# Nanobody mutations at an interface with UDP-N-acetylglucosamine 2-epimerase

The target is UDP-N-acetylglucosamine 2-epimerase from Campylobacterales, possibly a single domain of it.

Target sequence: MKVCVITGTRAEYGLLYWLIKEFQNDDFFQVQIIATGMHLSPEFGLTYKEIEKEFKINKKIEILLSSDTPVGISKSMGLAQISFAEAYEELKPDLILVLGYRYEIFSAVSSAMICRIPVAHLHGGEATQGLIDEAIRHALT

Starting nanobody, numbered sequentially along the chain: DVQLQASGGGSVQAGGSLRLSCVASQNIRSMVIVGWYRQVPGSQRERVALIAGDRIDYAGSVEGRFTISRDNAKNSIYLQMNNLKPEDSAVYYCRAWKFRSYWGQGTQVTVSS

Computed backbone of the complex, before any changes:
């Protein structure tokens, strides 16, 4: 089973780390990683390099990060959605795995839905009921 | 963190049926993958069936005979095993995935010829 994990921030990668490791240790799963969002931003330290220390990144999807206006975010979501559709056609995942509610994650899920790829969304009900879940919710509201 | 309790194992003759149950201590709706594995002594645990999102996957050796299901209201995962064969004899473990995976304690299934 090809499981495509999508991550846009260092915080998301930190939460997904052990899950990715467990998928690699199970011969049934073939892990794919798409790095996007802040991972590819020089301003946020190119945190995709931390992922590459232990895992192969199958696709890097660059989006516009220099604008936090509604128009800027909308443009970034549009570019992201196009790039995700092309990535899914190339990688042909059986399952998309995502965490959180950032706008690039919405684009990834939207593109997967049109491509008719099942999505597993970590809501953090059990793992994010604490401080992390509250921080993600506040950041999106 | 998550506790899983498996039950429903036992002894049955070849061609018989058993239903395994696994009760979770937390809401299974938040689990991204749930499933059943089995182990014969001296071998590695092998995948039997998984539910991942809307996808269900079976090992080829059990396809058409076993049915995995989940009941979110009862926080339970089931394995209906029909037309059992002696080679199905094993300890059956449930597994649930969230930010990590969790294992049940196992339940013995013994199929006599």
């Amino acid at each position: 089973m090809k499981v495509c994990v999508i991550t846009g921030t260092r915080a998301e990668y930190g939460l997904l780390y052990w899950l990715i490791k467990e998928f690699q240790n199970d011969d049934f799963f073939q892990v794919q990683i798409i790095a996007t969002g802040m991972h590819l931003s020089p301003e946020f330290g190119l945190t995709y390099k931390e992922i590459e220390k232990e895992f192969k990144i199958n696709k890097k999807i660059e989006i516009l990060l220099s604008s936090d206006t509604p128009v800027g975010i909308s443009k970034s979501m549009g570019l992201a959605q196009i790039s995700f559709a092309e990535a899914y056609e190339e990688l042909k995942p059986d399952l998309i795995l995502v965490l959180g509610y950032r706008y690039e994650i919405f684009s990834a899920v939207s593109s997967a839905m049109i491509c008719r790829i099942p999505v597993a969304h970590l809501h953090g009900g059990e793992a994010t009921q604490g401080l992390i879940d509250e921080a993600i919710r506040h950041a999106l509201t | 963190d998550v506790q899983l309790q498996a039950s429903g194992g036992g002894s049955v003759q070849a061609g018989g049926s058993l239903r395994l149950s696994c009760v979770a201590s937390q809401n299974i709706r938040s689990m991204v993958i749930v499933g059943w594995y089995r182990q014969v002594p001296g071998s590695q645990r092998e995948r039997v069936a998984l539910i991942a999102g809307d996808r269900i996957d079976y090992a080829g050796s059990v396809e058409g005979r076993f049915t995995i299901s989940r009941d979110n209201a009862k926080n339970s995962i089931y394995l209906q095993m029909n037309n059992l064969k002696p080679e199905d004899s094993a300890v059956y473990y449930c597994r649930a995935w969230k930010f990590r995976s969790y294992w049940g304690q196992g339940t013995q299934v013994t199929v006599s010829s």

All structures and binding outcomes here are a computer model's predictions, not measurements.

## CDR1 and CDR2 against the hydrophobic surface

The first mutant combines Ser30Ala and Leu50Glu. In the parent, the best design so far, Ser30 grazes the target's Glu126 and Leu50 rests on its Phe28. Predicted affinity falls sharply, and the parent stays. The model finds no reliable binding position. A charge against an aromatic ring is a plausible cause, though the mutations are not separated.

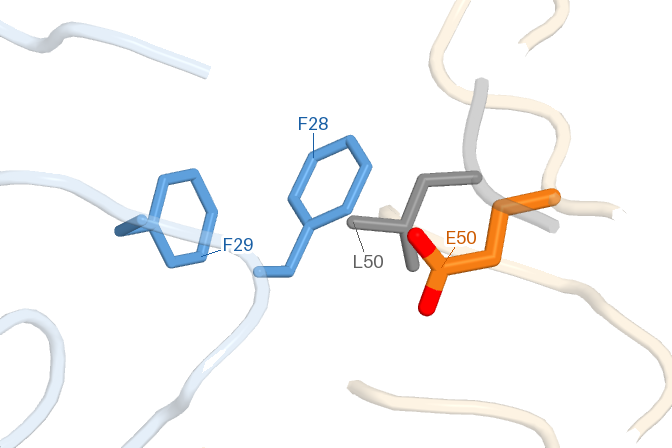
Leu50Glu near the target's Phe28 and Phe29, with the old side chain gray, the new one orange and target residues blue. Only one of the repeated predictions is pictured each time, with dashes for its possible hydrogen bonds; the discussion ignores those that don't recur across predictions.

Val32Leu enlarges a CDR1 residue that sits against the target's Ala120 and Leu122. The mutant is far less likely to bind, by the model, and is discarded. No dependable complex forms, suggesting that the site is too snug for leucine.

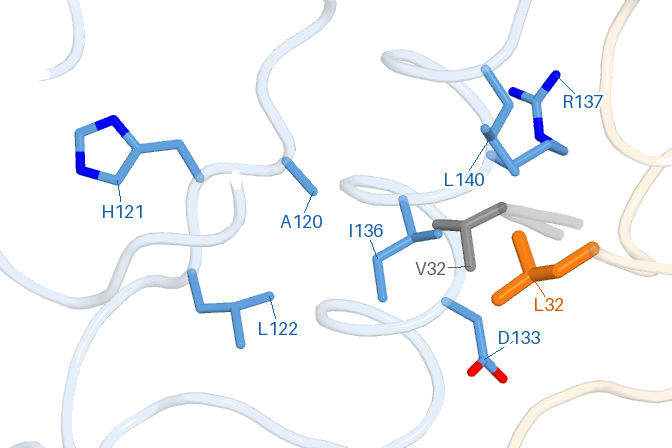
Val32Leu among target residues including Ala120, His121 and Leu122.

Ile33Val shortens the neighboring side chain, which contacts the target's Phe23 and Phe29. Predicted affinity holds steady, so the parent remains. Valine reaches both rings, while the nanobody's Val32 and Asp54 pick up the target's Leu97 and Pro118, respectively. The extra methyl group appears dispensable.

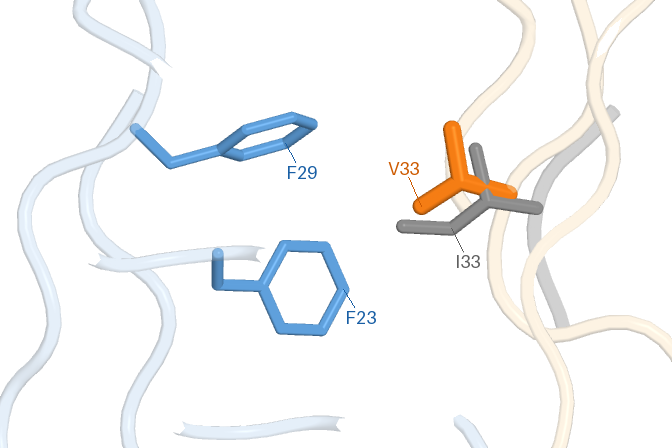
Ile33Val beside the target's Phe23 and Phe29.

Leu50Lys puts a positive charge in place of the leucine on the target's Phe28. Predicted affinity falls steeply, and the mutation is dropped. The model cannot place this mutant with confidence. Together with the glutamate result, this suggests that either charge is costly to bury here.

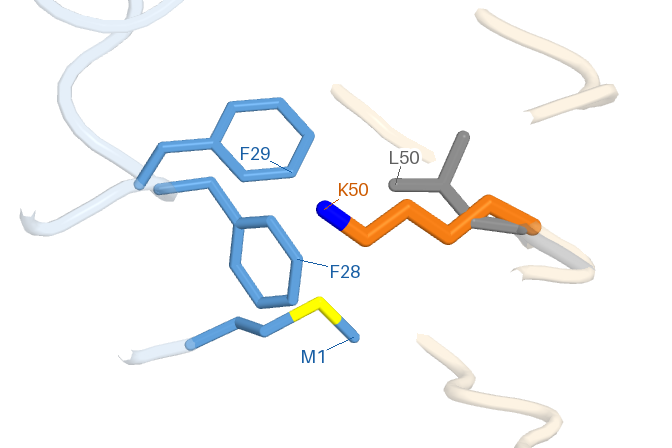
Leu50Lys, overlaid on the parent's pose, near the target's Met1, Phe28 and Phe29.

Asp57Tyr replaces a CDR2 carboxylate that also lies against the target's Phe28. Predicted affinity rises, and this mutant becomes the parent. Tyrosine covers both Phe28 and Met1 of the target, nonpolar partners that probably suit a ring better than an acid. The nanobody's Arg55 stops packing against the target's Met1 and Asp94 and hydrogen-bonds to the backbone of its Arg116.

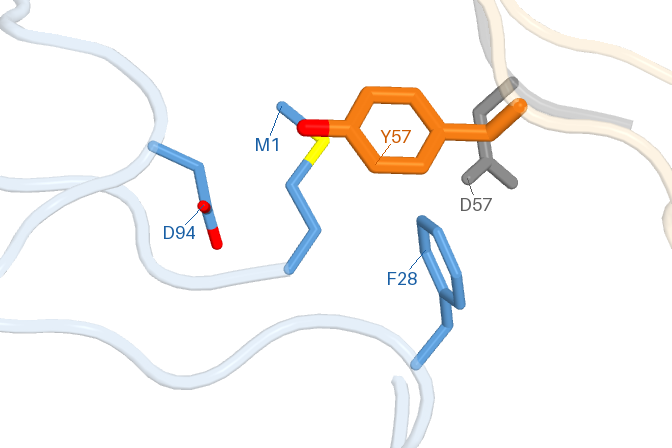
Asp57Tyr with the target's Met1, Phe28 and Asp94.

## The edges of CDR3 and CDR2

Lys98Tyr and Arg100Gly alter CDR3, where Lys98 brushes the target's Leu19 and Leu122, and Arg100 its Leu19 and Glu22. By the model, the pair makes binding less likely, and it is not kept. Tyr98 settles on the target's Leu122, and the nanobody's Tyr37 gains a hydrogen bond to the target's Asp26. However, Arg55 loses its bond to the target's Arg116, and Ser101 its backbone bond to the target's Glu22, which may outweigh those gains.

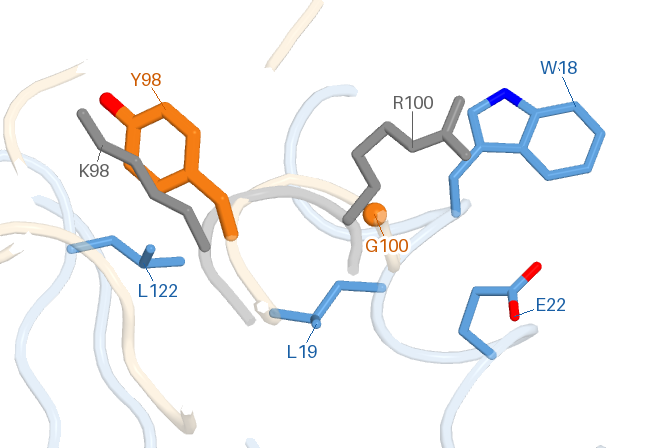
Lys98Tyr and Arg100Gly near the target's Trp18, Leu19, Glu22 and Leu122.

Arg100Gly is next made alone, removing the side chain that skims the target's Leu19 and Glu22. Predicted affinity falls a long way, leaving the parent in place. The same hydrogen bonds are gained and lost, and glycine may loosen the loop. Since the double mutant suffers less, Tyr98 seems to compensate in part.

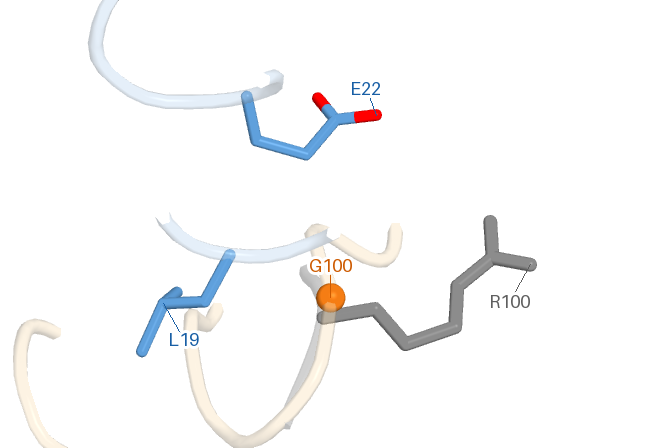
Arg100Gly beside the target's Leu19 and Glu22.

Gly53Gln now accompanies Arg100Gly. Gly53, in CDR2, makes only glancing contact with the target's Pro118, as Arg100 does with its Leu19 and Glu22. This mutant is more likely to bind, by the model, and both mutations enter the parent. Gln53 lies along the target's Pro118, Val119 and Ala120. Arg55 keeps its hydrogen bond and Tyr37 gains its own, although Ser101 again loses its backbone bond. Because Arg100Gly alone is unfavorable, the gain points to glutamine, which probably fills space that glycine leaves empty.

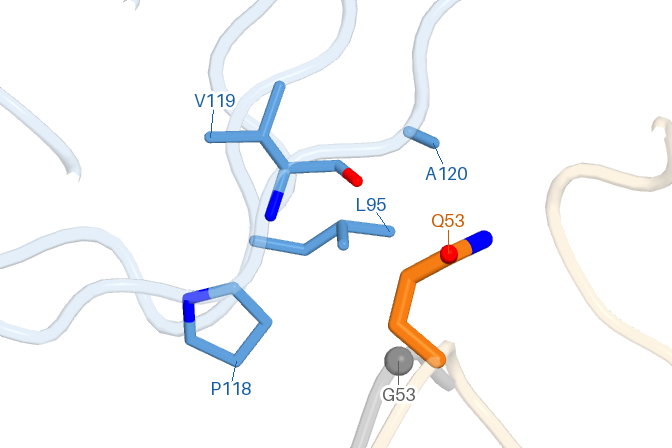
Gly53Gln with the target's Leu95, Pro118, Val119 and Ala120.

Asp54Glu lengthens an acid that just reaches the target's Pro118. Predicted affinity is essentially unchanged, and aspartate stays. Glutamate presses more closely on the proline, but this peripheral contact seems to add little.

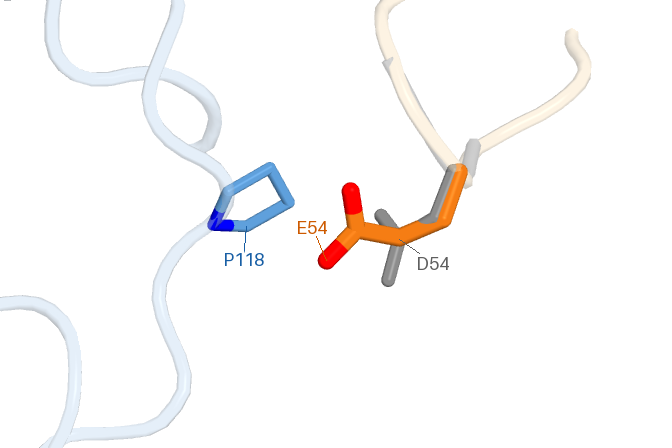
Asp54Glu beside the target's Pro118.

Asp54Ser removes the charge from the same light contact with the target's Pro118. The mutant is about as likely to bind as the parent, by the model, and is not adopted. Serine remains at the margin. Arg55 trades its hydrogen bond for a salt bridge to the target's Asp94, and Tyr37 loses its bond to the target's Asp26. These outer polar contacts can apparently shift at little net cost.

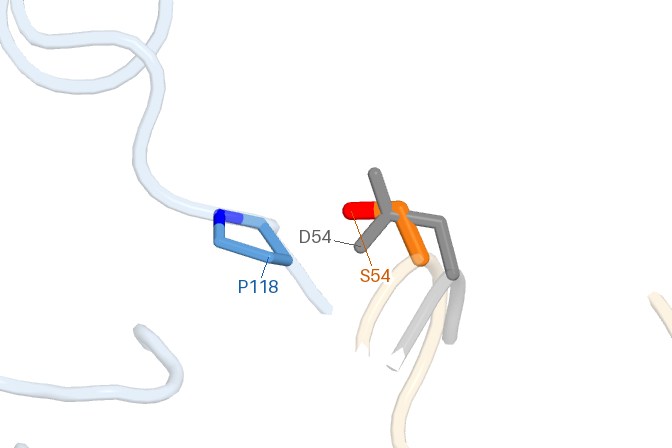
Asp54Ser beside the target's Pro118.

## The aromatic contacts

Tyr57Phe and Phe99Asn change a pair of rings. Tyr57 covers the target's Met1 and Phe28, while Phe99 nestles among its Leu15, Leu99 and Leu122. Predicted affinity falls, and the parent stands. Phe57 preserves the tyrosine's contacts, but Asn99 leaves the leucines and only brushes the target's Trp18 and Leu19. Lost hydrophobic packing is the likelier cause, although neither mutation is tested alone.

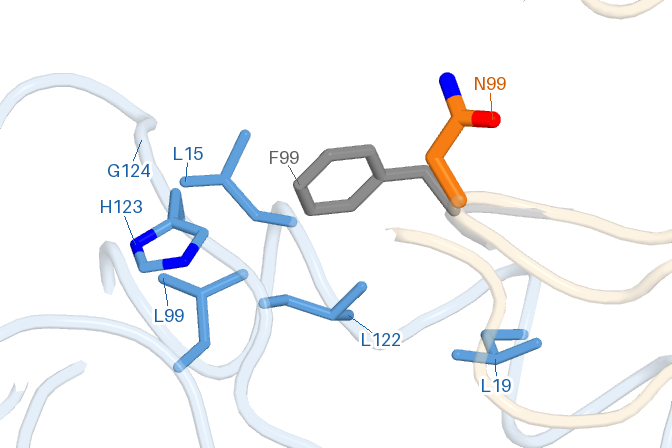
Phe99Asn among target residues including Leu15, Leu99 and Leu122.

Trp97Phe comes with Lys98Leu. Trp97 lies against the target's Leu19, Glu22, Phe23 and Phe29, and Lys98 grazes its Leu19 and Leu122. There is no appreciable change in predicted affinity, and neither mutation is retained. Phe97 keeps the hydrophobic partners but not the glutamate, and Leu98 meets the target's Leu122. The smaller ring seems sufficient in this pairing.

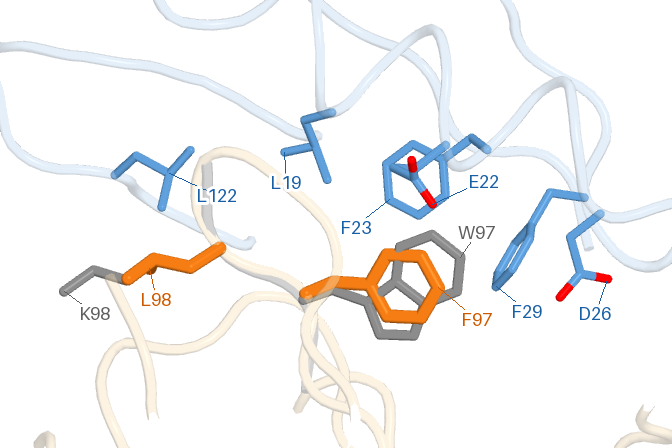
Trp97Phe and Lys98Leu with target residues including Leu19, Phe23, Phe29 and Leu122.

Phe99Trp and Gly100Trp add bulk where Phe99 contacts the target's Leu15, Leu99 and Leu122, and Gly100 skims its Leu19 and Glu22. Predicted affinity stays level, so the parent continues. Trp99 keeps the leucines and extends to the target's His123 and Gly124, while Trp100 leans on its Trp18 and Glu22. There appears to be room here, but added contact brings no net benefit.

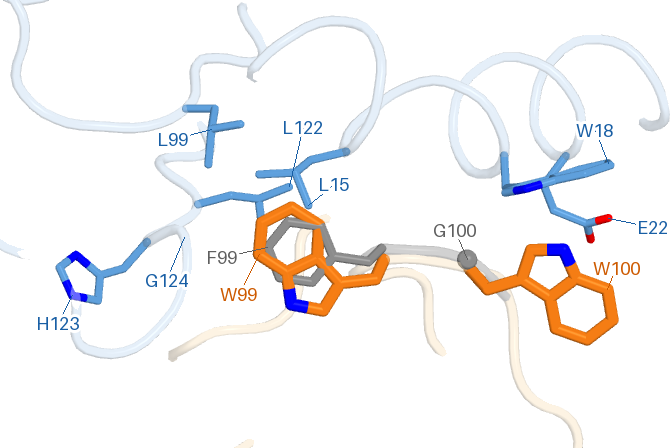
Phe99Trp and Gly100Trp near target residues including Leu15, Trp18, Glu22 and His123.

## The core and its polar rim

Ile33Asp and Arg95Glu introduce acids. Ile33 is surrounded by the target's Met1, Phe23, Phe29 and Leu95, and the nanobody's Arg95 forms salt bridges with the target's Glu22 and Asp26. Binding becomes far less likely, by the model, and the mutant is set aside. No credible pose emerges. Either burying aspartate among nonpolar groups or facing acids with glutamate could account for this.

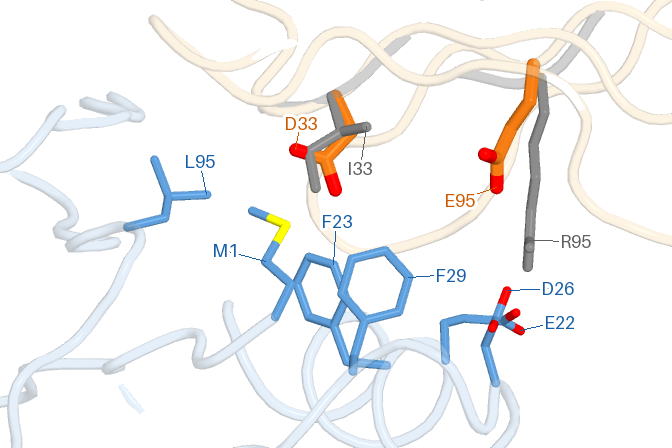
Ile33Asp and Arg95Glu, overlaid on the parent's pose, with target residues including Glu22, Phe23, Asp26 and Phe29.

Ser101Tyr enlarges a CDR3 residue that rests against the target's Glu22. Predicted affinity falls heavily, and serine stays. Tyrosine still touches that glutamate, and Arg55 gains a salt bridge to the target's Asp94, so the contacts do not explain the loss.

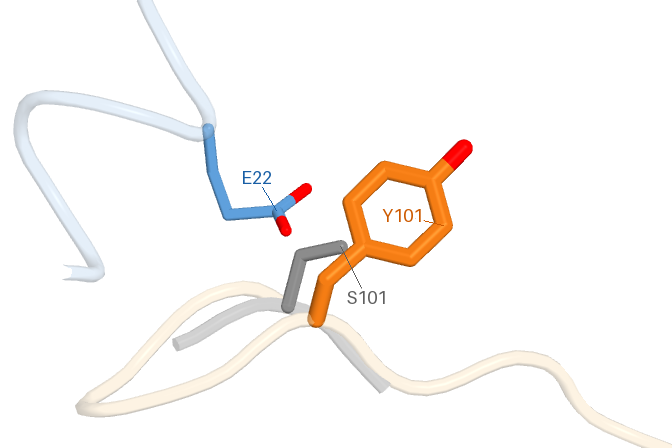
Ser101Tyr beside the target's Glu22.

Val32Asn, Asp54Ser, Arg55Glu and Gly100Asn arrive together. Val32 contacts the target's Leu97, Ala120 and Leu122, and Arg55 bonds to the backbone of its Arg116 and leans on its Pro118. Asp54 and Gly100 touch the target only lightly. A large fall in predicted affinity leaves the parent unchanged. The model gives no trustworthy complex. Asp54Ser is neutral alone, making a polar residue at the snug position 32 and the charge reversal at 55 the main suspects.

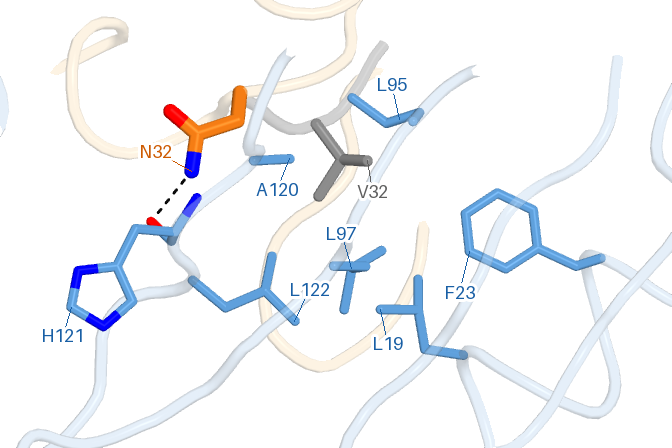
Val32Asn among target residues including Phe23, Leu97, Ala120 and Leu122.

Ser30Asn is paired with Ser101Asp. Ser30 brushes the target's Leu122, and Ser101 lies against its Glu22. The model makes this mutant much less likely to bind, and it is discarded. Asn30 stays peripheral. Asp101 gains a salt bridge to the target's Arg137 but places a like charge near its Glu22, and the nanobody's Arg95 loses its bridge to that glutamate. Repulsion may contribute, though the tyrosine result suggests that position 101 also tolerates little extra bulk.

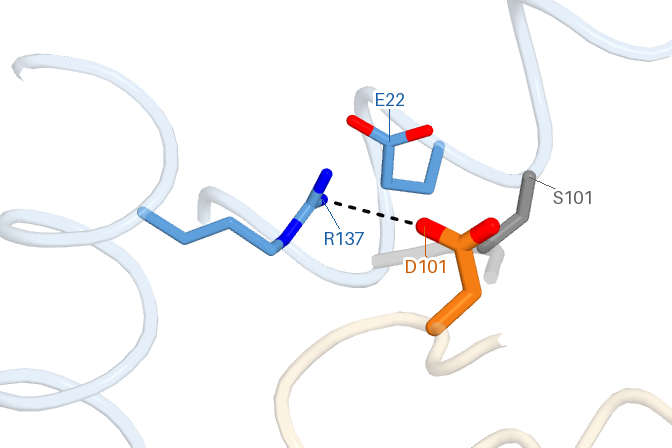
Ser101Asp with the target's Glu22 and Arg137.

Ile33Val, Val34Ile, Trp97Phe and Lys98Tyr are combined. Ile33 contacts the target's Met1, Phe23, Phe29 and Leu95, while Val34 has no steady partner. Trp97 meets the target's Leu19, Glu22, Phe23 and Phe29, and Lys98 grazes its Leu19 and Leu122. Predicted affinity rises, and all four mutations are kept. Val33 holds the phenylalanines, Phe97 keeps the tryptophan's partners, and Ile34 still makes no steady contact. Tyr98 settles on the target's Leu122, and Val32 now reaches its Phe23. Smaller core residues may allow a closer fit, but no single mutation can be credited.

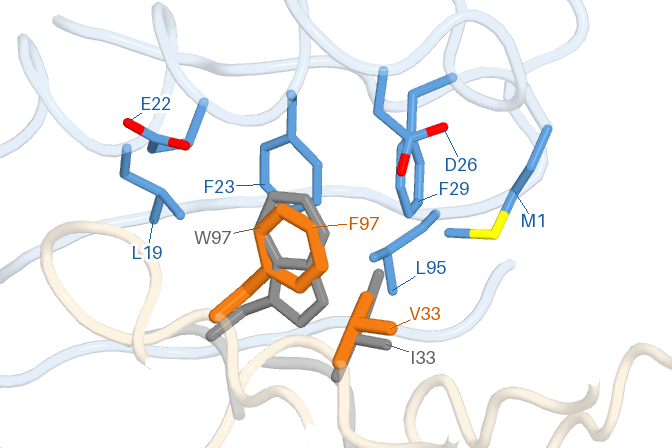
Trp97Phe and Ile33Val among target residues including Leu19, Phe23 and Phe29.

## What the target wants from a binder

The best design carries Ile33Val, Val34Ile, Gly53Gln, Asp57Tyr, Trp97Phe, Lys98Tyr and Arg100Gly. Its modelled interface is confident, and its predicted affinity is far above that of the start.

Final nanobody: DVQLQASGGGSVQAGGSLRLSCVASQNIRSMVVIGWYRQVPGSQRERVALIAQDRIYYAGSVEGRFTISRDNAKNSIYLQMNNLKPEDSAVYYCRAFYFGSYWGQGTQVTVSS

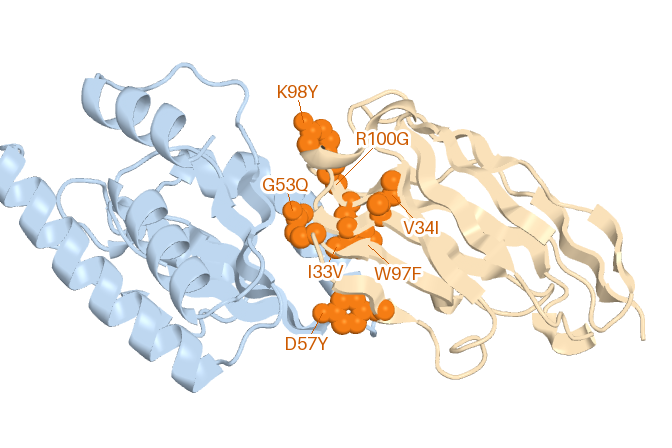
The final complex, with the target pale blue, the nanobody pale orange and side chains that differ from the start as orange spheres.

The predictions favor a closely fitted hydrophobic core. Nanobody position 32 suits valine against the target's Ala120 and Leu122, while 33 takes valine or isoleucine against its Phe23 and Phe29. Aromatic rings at 97 and 99 cover the target's nearby phenylalanines and leucines, with Tyr98 alongside. In CDR2, Leu50 and an aromatic residue at 57 cover the target's Phe28, and Gln53 follows its Pro118 to Ala120.

At the rim, the model favors Arg95 facing the target's Glu22 and Asp26, with a small, uncharged serine at 101. Position 54 is permissive, whereas glycine at 100 is costly without a compensating mutation. The predictions argue against charge at 50, extra bulk at 32 or 101 and, less certainly, polar residues in the core or acids near the target's Glu22.